# A nanobody against a ParE toxin, swap by swap

The surface this nanobody covers combines an exposed strand near the target's N-terminus with the faces of neighbouring helices. Nonpolar and aromatic side chains lie alongside open backbone groups, with charged residues around them. The target is the ParE toxin of a type II parDE toxin-antitoxin system from Azospirillaceae.

Target sequence: MYAIFIRSEALTDMKEARDWYDSQSIGLGDRFYEALTLAFARIAETPYIFPTVQGDIHRALIRRYPYALFFEIDGQNIYILACAHTRRDPRHRPH

Starting nanobody (VHH): QVQLQESGGGLVQAGGSLRLSCAASGTISEDNQMGWYRQAPGKEREFVATIFGEGLTNYADSVKGRFTISRDNAKNTVYLQMNSLKPEDTAVYYCAVFPDTRSGLGYWGQGTQVTVSS

This is the structural model for those sequences.
């Protein structure tokens, strides 16, 4: 089983998204974090089923939310590099 | 320059509970990733649980639903609540903090023994 590490930039992305969802409705940010936690579990279980988008960077879409996680695999470690909105954030297209 | 001290280990019967604590001394950020790992005799150290910031967590499949990681940033302390313990959970439990996740390098505690008897 792979260990998940979150780069500080990706954690900032996640906090900003959570805060935005909370501003739309109380508790919605927590639901977004639950979706992230489920995504981490899927990535940690079978990381290679997620397609690469540039070099060795993989992309996982977050269910029910317009966000994607970008990650790399190094040995038994997975590094989450970014959490980007699929329409508004050019980082979701790493080229 | 970060020292970690685990506590709360011991001997417990299967089905029982323990709560591990890990106090950090030195400079750490509340955004630093902290986690628990364990090592059984003759086996490699394995991931147990990680907490990222205030409420984002990840668990090994073998402990999901039984273990809960939490942290108190005011005390620089991370906790592991272990419920429904099994003999397979017997190991030395290590706390870790990762100030710079780019390299995966972190600071580790000395470990605390957890022994689960049947």
């Amino acid at each position: 089983m792979y260990a998940i590490f979150i780069r500080s930039e990706a954690l900032t992305d996640m906090k900003e998204a959570r805060d935005w969802y909370d501003s739309q409705s109380i508790g919605l940010g927590d639901r977004f974090y639950e979706a992230l936690t489920l995504a981490f579990a899927r990535i940690a279980e079978t990381p290679y089923i997620f397609p690469t988008v540039q070099g060795d960077i993989h992309r996982a879409l977050i269910r029910r939310y317009p966000y994607a996680l970008f990650f790399e695999i190094d040995g038994q470690n997975i590094y989450i590099l970014a959490c980007a909105h699929t329409r508004r954030d050019p980082r979701h297209r790493p080229h | 320059q970060v020292q970690l001290q685990e506590s709360g280990g011991g001997l417990v019967q299967a089905g029982g509970s323990l709560r591990l604590s890990c106090a950090a001394s030195g400079t750490i950020s509340e955004d630093n990733q902290m986690g628990w790992y364990r090592q059984a005799p003759g086996k490699e150290r394995e991931f147990v649980a990680t907490i990222f910031g205030e409420g984002l967590t990840n668990y090994a499949d073998s402990v999901k639903g039984r273990f809960t990681i939490s942290r108190d940033n005011a005390k620089n302390t991370v906790y592991l609540q272990m419920n429904s313990l099994k003999p397979e959970d017997t190991a030395v439990y290590y706390c870790a903090v990762f100030p710079d996740t780019r390299s995966g390098l972190g600071y580790w505690g000395q470990g605390t023994q957890v022994t689960v008897s049947s």

Numbering is sequential along each chain and follows no antibody scheme. All structures and effects described here come from computer prediction, not measurement.

In the starting model, the binder's CDR1 uses Gln33 to hydrogen-bond to the backbone of target Ile4 and Ile6, while its Asp31 pairs with target Lys15. From CDR2, Phe52 and Leu56 cover nonpolar side chains, and Glu54 pairs with target Arg18. From CDR3, Phe98 and Thr101 rest against target Phe5, and Arg102 lies near target Arg7 and Glu9.

Each candidate carries one swap in the binder and is compared with the current lead, which at first is the starting design.

## F52L

With F52L, predicted binding is sharply reduced. The binder's Phe52 bridges Ile4 and Ile6 on the target's strand and Phe40 on a helix. Leucine is also hydrophobic, but smaller and not flat. The candidate cannot be placed reliably on the target, so a need for the ring is only an inference.

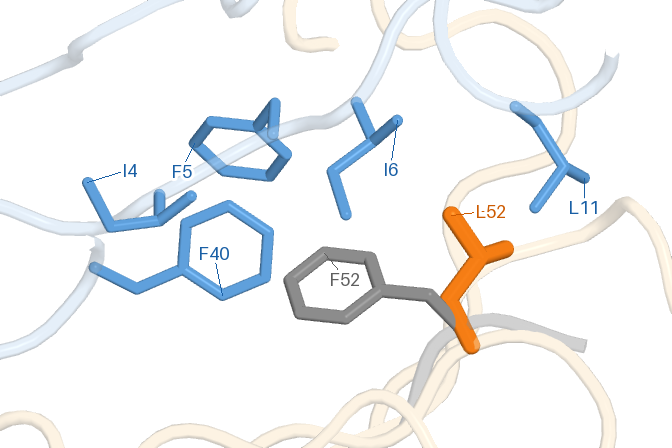
F52L near target Ile4, Ile6 and Phe40, with the old side chain gray, the new one orange and target residues blue. Throughout, dashed lines are the polar contacts of just the one model drawn; the text counts only contacts that most of the models share.

## T57I

The T57I candidate scores far below the current lead. Thr57, in CDR2, only grazes target Thr37 and Phe40, and isoleucine leaves the binding mode uncertain. Such faint contacts do not explain the loss, though the threonine hydroxyl might support the loop itself.

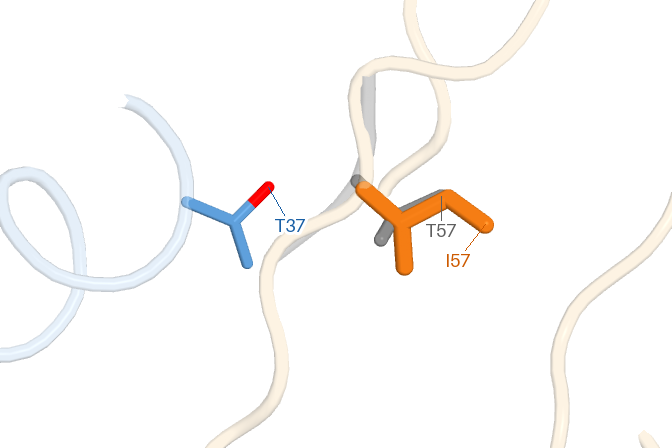
T57I beside target Thr37.

## F52H

F52H is expected to reduce affinity greatly. Histidine keeps a flat ring, but a smaller, more polar one that is probably a poor partner for target Ile4, Ile6 and Phe40. No dependable arrangement of the complex emerges.

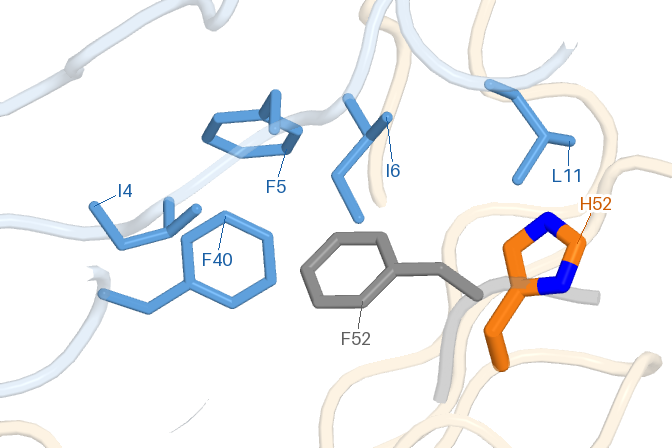
F52H with target Ile4, Ile6, Leu11 and Phe40.

## F52G

Predicted binding also falls steeply with F52G. Glycine removes the side chain that spans the target's strand and helix, and adds flexibility to CDR2. Either could contribute, but the model is too uncertain to tell.

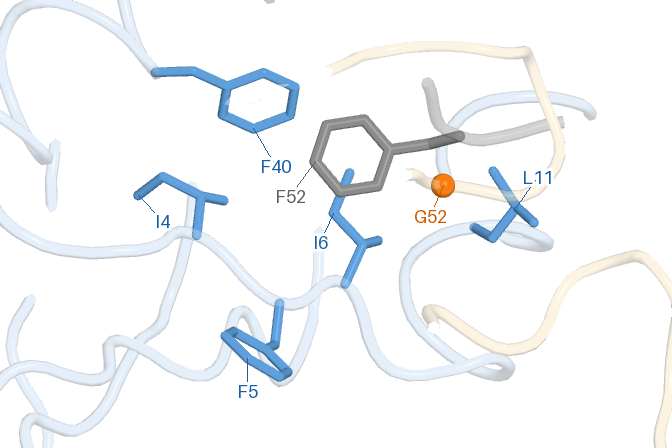
F52G with target Ile4, Ile6 and Phe40.

## R102Y

R102Y scores far below the current lead. The binder's Arg102 lies against target Arg7, despite their like charges, and forms a salt bridge with target Glu9. Tyrosine replaces this flexible cation with a rigid, neutral ring. With no trustworthy placement of the candidate, the effects of charge and shape cannot be separated.

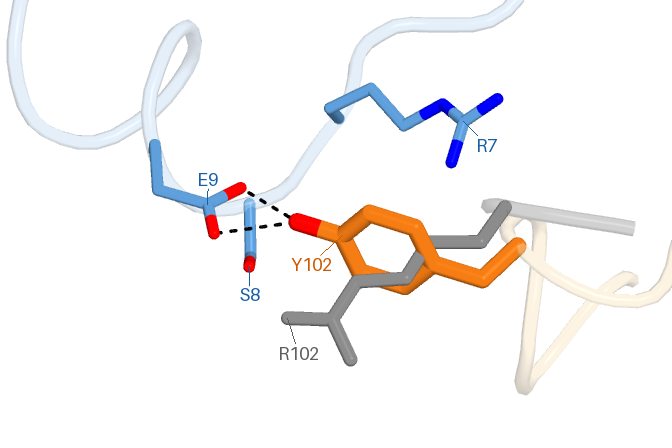
R102Y near target Arg7, Ser8 and Glu9.

## N58F

N58F is expected to enhance affinity, and this candidate becomes the current lead. Asn58, in CDR2, contacts target Ile4, whereas phenylalanine reaches Met1, Phe40 and Ala41. A broad nonpolar ring plausibly covers this hydrophobic patch better than a small amide. The gain comes even though binder Phe52 loses contact with target Phe40 and binder Thr101 loses its hydrogen bond to the Ile6 backbone.

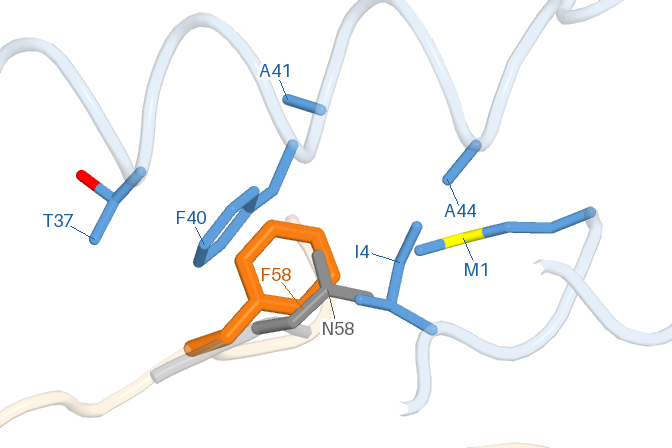
N58F among target Met1, Ile4, Phe40 and Ala41.

## R102Y with Phe58 in place

On the new lead, R102Y again leaves predicted binding much reduced. Here Arg102 lies against target Arg7 and pairs with target Glu72, while tyrosine merely brushes Arg7. CDR1 is affected too: Asp31 loses target Leu11 and Lys15, and Gln33 loses its hydrogen bond to the Ile4 backbone. These wider losses suggest that the ring disturbs how the binder sits.

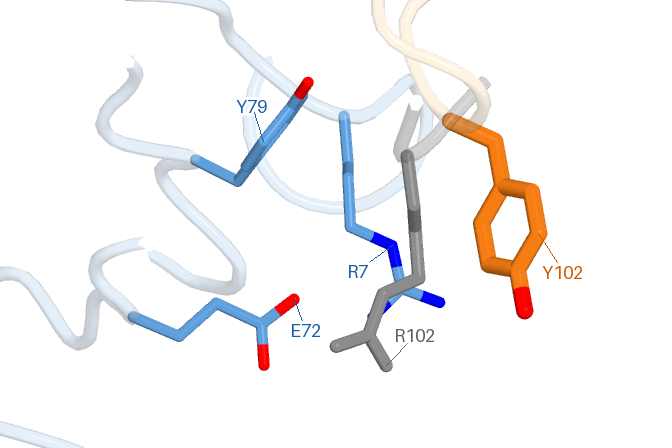
R102Y near target Arg7, Glu72 and Tyr79.

## F52I

The F52I candidate scores well below the current lead, a large drop. Phe52 contacts target Ile4 and Ile6. Isoleucine keeps Ile6 but exchanges Ile4 for Leu11, so a compact, branched side chain apparently cannot cover the strand as the ring does.

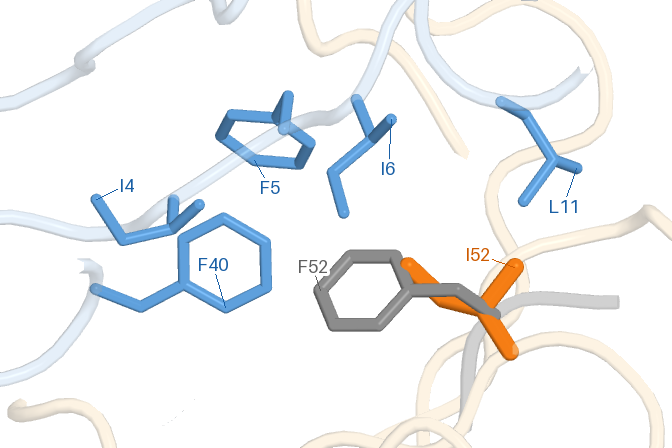
F52I with target Ile4, Ile6 and Leu11.

## L56G

With L56G, predicted binding is reduced. The binder's Leu56 nestles against Tyr33, Leu36 and Phe40 on a target helix. Glycine makes no lasting contact, and the nanobody adopts another orientation, which suggests that leucine helps anchor CDR2.

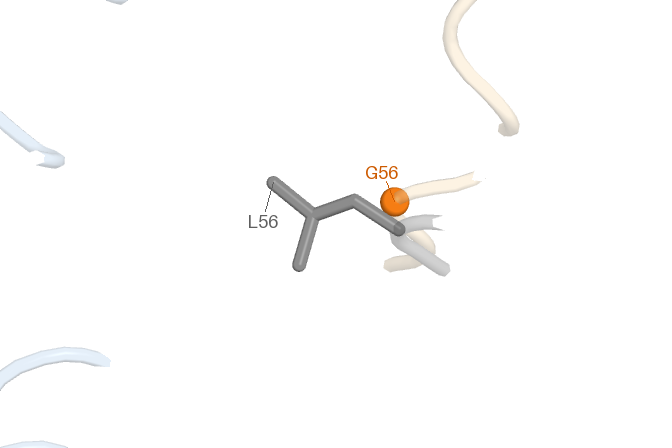
L56G, with the old binder laid onto the new pose and no target residue near enough to draw.

## G53L

Predicted binding is improved by G53L, which joins N58F in the current lead. Gly53, in CDR2, only skims target Leu11. Leucine presses against both Leu11 and Lys15, whose hydrocarbon stem can serve as a nonpolar surface. Binder Phe52 also regains target Phe40, while binder Asp31 gives up Leu11. The new side chain probably fills space that glycine leaves empty.

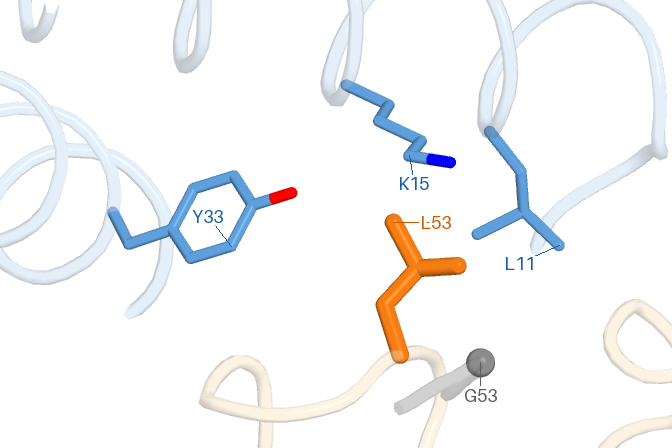
G53L near target Leu11, Lys15 and Tyr33.

## F52I with Leu53 and Phe58 in place

In this setting F52I is still expected to reduce affinity greatly. Phe52 now contacts target Ile4, Ile6 and Phe40, and isoleucine holds the latter two but misses Ile4. The added hydrophobic contacts nearby do not appear to compensate for the ring.

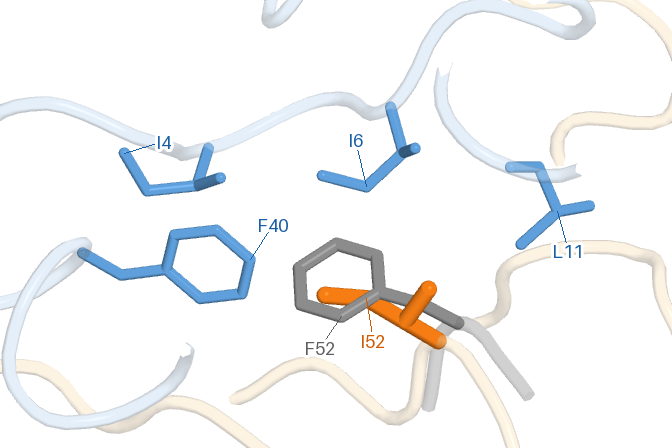
F52I with target Ile4, Ile6 and Phe40.

## F52L with Leu53 and Phe58 in place

F52L scores far below the current lead. Leucine retains target Ile6 but loses Ile4 and Phe40, and the nanobody slips. Binder Gln33 gives up its Ile4 backbone hydrogen bond and its Phe5 contact, and binder Leu56 leaves target Leu36.

New contacts form: Gln33 meets target Ile6, and the binder's framework Tyr37 meets target Ala3 and hydrogen-bonds to the Ile4 backbone. They seem to reflect a displaced binder more than a good fit.

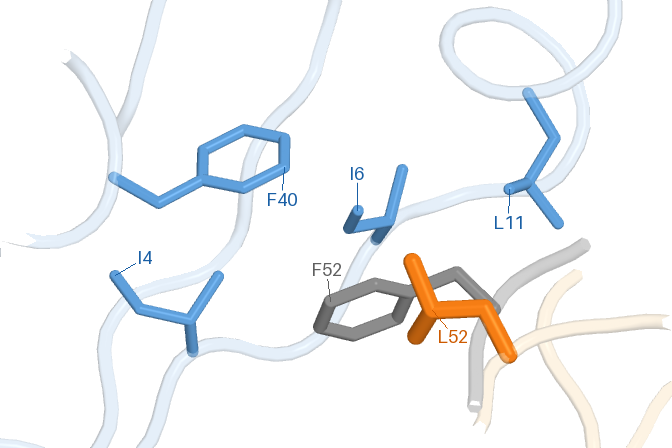
F52L with target Ile4, Ile6, Leu11 and Phe40.

## F58T

Predicted binding is reduced with F58T. In the current lead, Phe58 spreads across target Ile4, Phe40, Ala41 and Ala44, whereas threonine reaches only Phe40. Both small polar residues seen here, asparagine and threonine, fare worse than phenylalanine, consistent with a patch that rewards broad nonpolar cover.

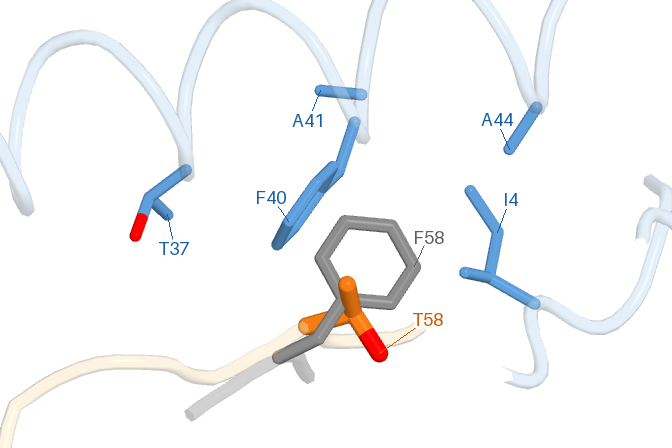
F58T among target Ile4, Phe40, Ala41 and Ala44.

## R102A

R102A leaves predicted binding essentially unchanged, and the lead stays as it is. Arg102 has no salt bridge in this lead and simply lies against the like-charged target Arg7. Alanine keeps that contact without the charge. Arginine thus appears dispensable here, so tyrosine's effect in earlier leads may owe more to its rigid bulk than to lost charge.

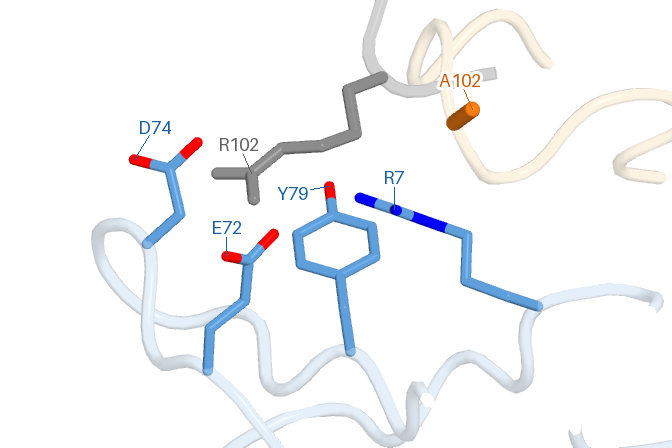
R102A near target Arg7, Glu72 and Tyr79.

## F52M

F52M is expected to reduce affinity severely. Methionine contacts target Ile6 and Leu11 but loses Ile4 and Phe40, and the nanobody docks differently. A long, flexible hydrophobic chain seems no substitute for the broad face of phenylalanine.

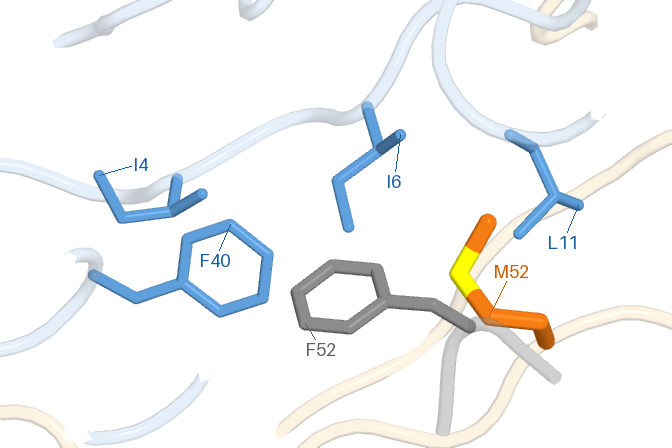
F52M with target Ile4, Ile6, Leu11 and Phe40.

## R102K

The R102K candidate scores about level with the current lead and is not carried forward. In place of arginine's contact with target Arg7, Lys102 forms a salt bridge with target Glu72, and its backbone hydrogen-bonds to target Tyr79. Such polar contacts compete with water, which may be why they bring no net gain.

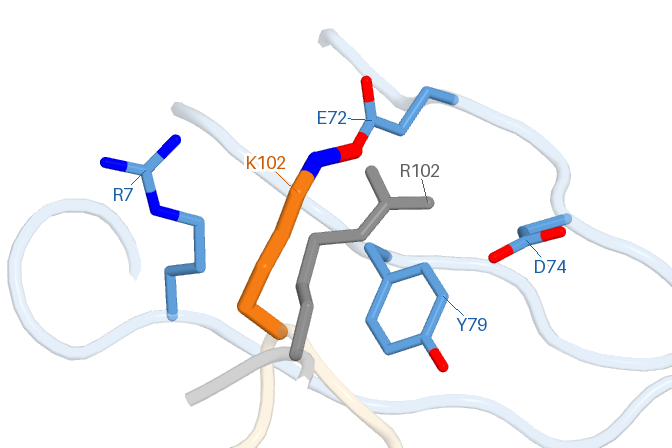
R102K near target Arg7, Glu72 and Tyr79.

## D100N

With D100N, predicted binding is about the same, so Asp100 stays. Neither aspartate nor its neutral counterpart engages the target consistently from this CDR3 position. The binder's framework Phe47 picks up a contact with target Met1, without evident benefit.

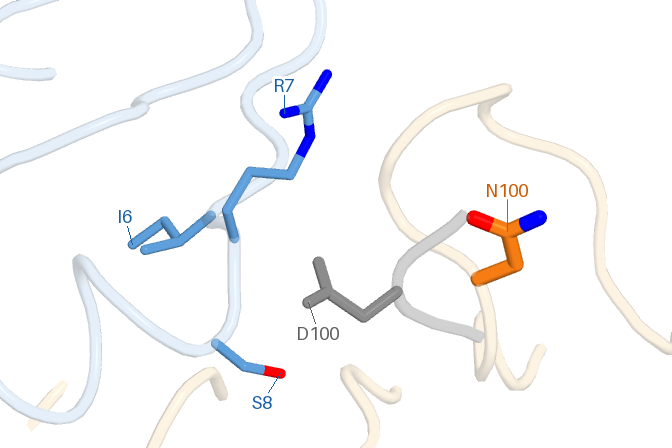
D100N near target Ile6, Arg7 and Ser8.

## L56I

Predicted binding is strongly reduced by L56I. Isoleucine keeps target Tyr33 but loses Leu36 and Phe40, and the nanobody shifts. Binder Phe52 leaves target Ile4, and binder Phe58 trades target Ala44 for Thr37. A new salt bridge from binder Glu54 to target Lys15 and a contact from binder Tyr37 to target Ala3 do not compensate. Since the two side chains are isomers, the likely cause is shape: isoleucine branches closer to the backbone.

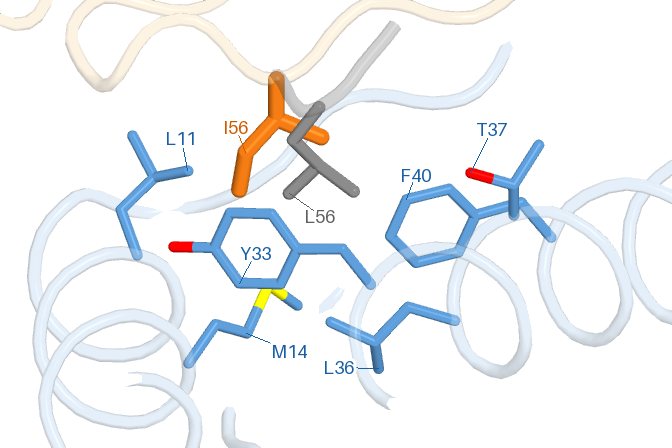
L56I with target Tyr33, Leu36 and Phe40.

## L56P

L56P scores far below the current lead. Proline touches target Leu11 and Tyr33 but loses Leu36 and Phe40, and the binding mode changes. Its short ring lacks leucine's reach and may also constrain the loop. Glycine, isoleucine and proline all let go of Leu36 and Phe40, suggesting that this deeper fit helps position the binder.

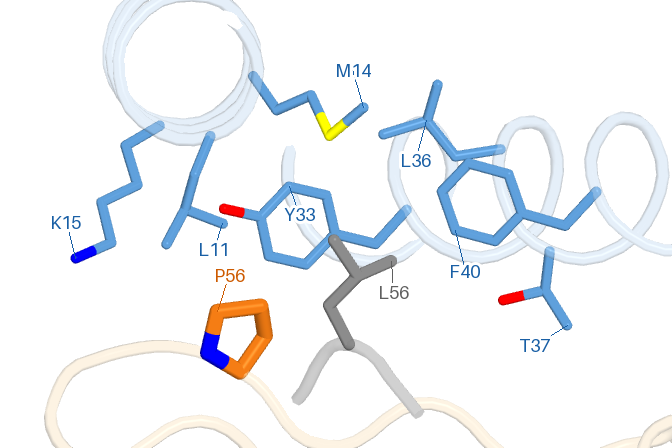
L56P with target Leu11, Tyr33, Leu36 and Phe40.

## The G53L/N58F design

The best design overall is G53L/N58F. It scores far above the starting nanobody, and its interface is predicted with confidence.

Final sequence: QVQLQESGGGLVQAGGSLRLSCAASGTISEDNQMGWYRQAPGKEREFVATIFLEGLTFYADSVKGRFTISRDNAKNTVYLQMNSLKPEDTAVYYCAVFPDTRSGLGYWGQGTQVTVSS

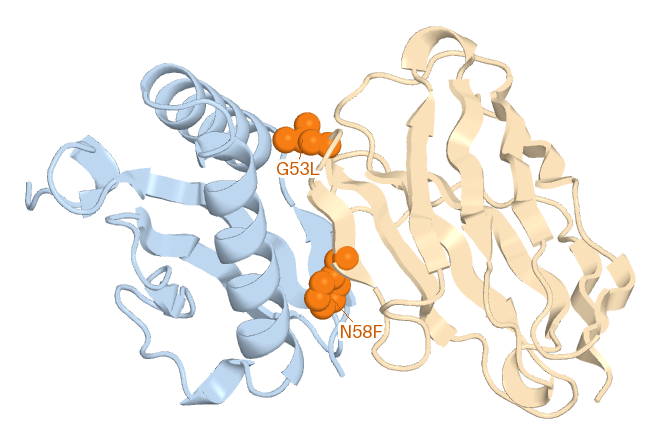
The whole final complex, with the target pale blue, the binder pale orange and the side chains changed by G53L/N58F as orange spheres.

## What this target wants from a binder

The predictions favor a closely fitted hydrophobic surface on CDR2. Position 52 calls for phenylalanine, spanning target Ile4, Ile6 and Phe40, and position 56 for leucine, reaching target Tyr33, Leu36 and Phe40. On either side, leucine at 53 covers target Leu11 and Lys15, and phenylalanine at 58 covers target Ile4, Phe40, Ala41 and Ala44.

Along the target's strand, binder Gln33 supplies hydrogen bonds to the backbone of Ile4 and Ile6, and binder Phe98 rests against Phe5. Both persist from the starting model, though neither is tested by a swap. Charge in CDR3 seems to matter little in the final design, where alanine or lysine at 102 and asparagine at 100 leave predicted binding about the same.

The predictions argue against replacing Phe52 or Leu56, even with similar hydrophobic residues, and against small polar residues at 58, isoleucine at 57 and tyrosine at 102. They favor extending nonpolar contact while preserving the shapes that already fit.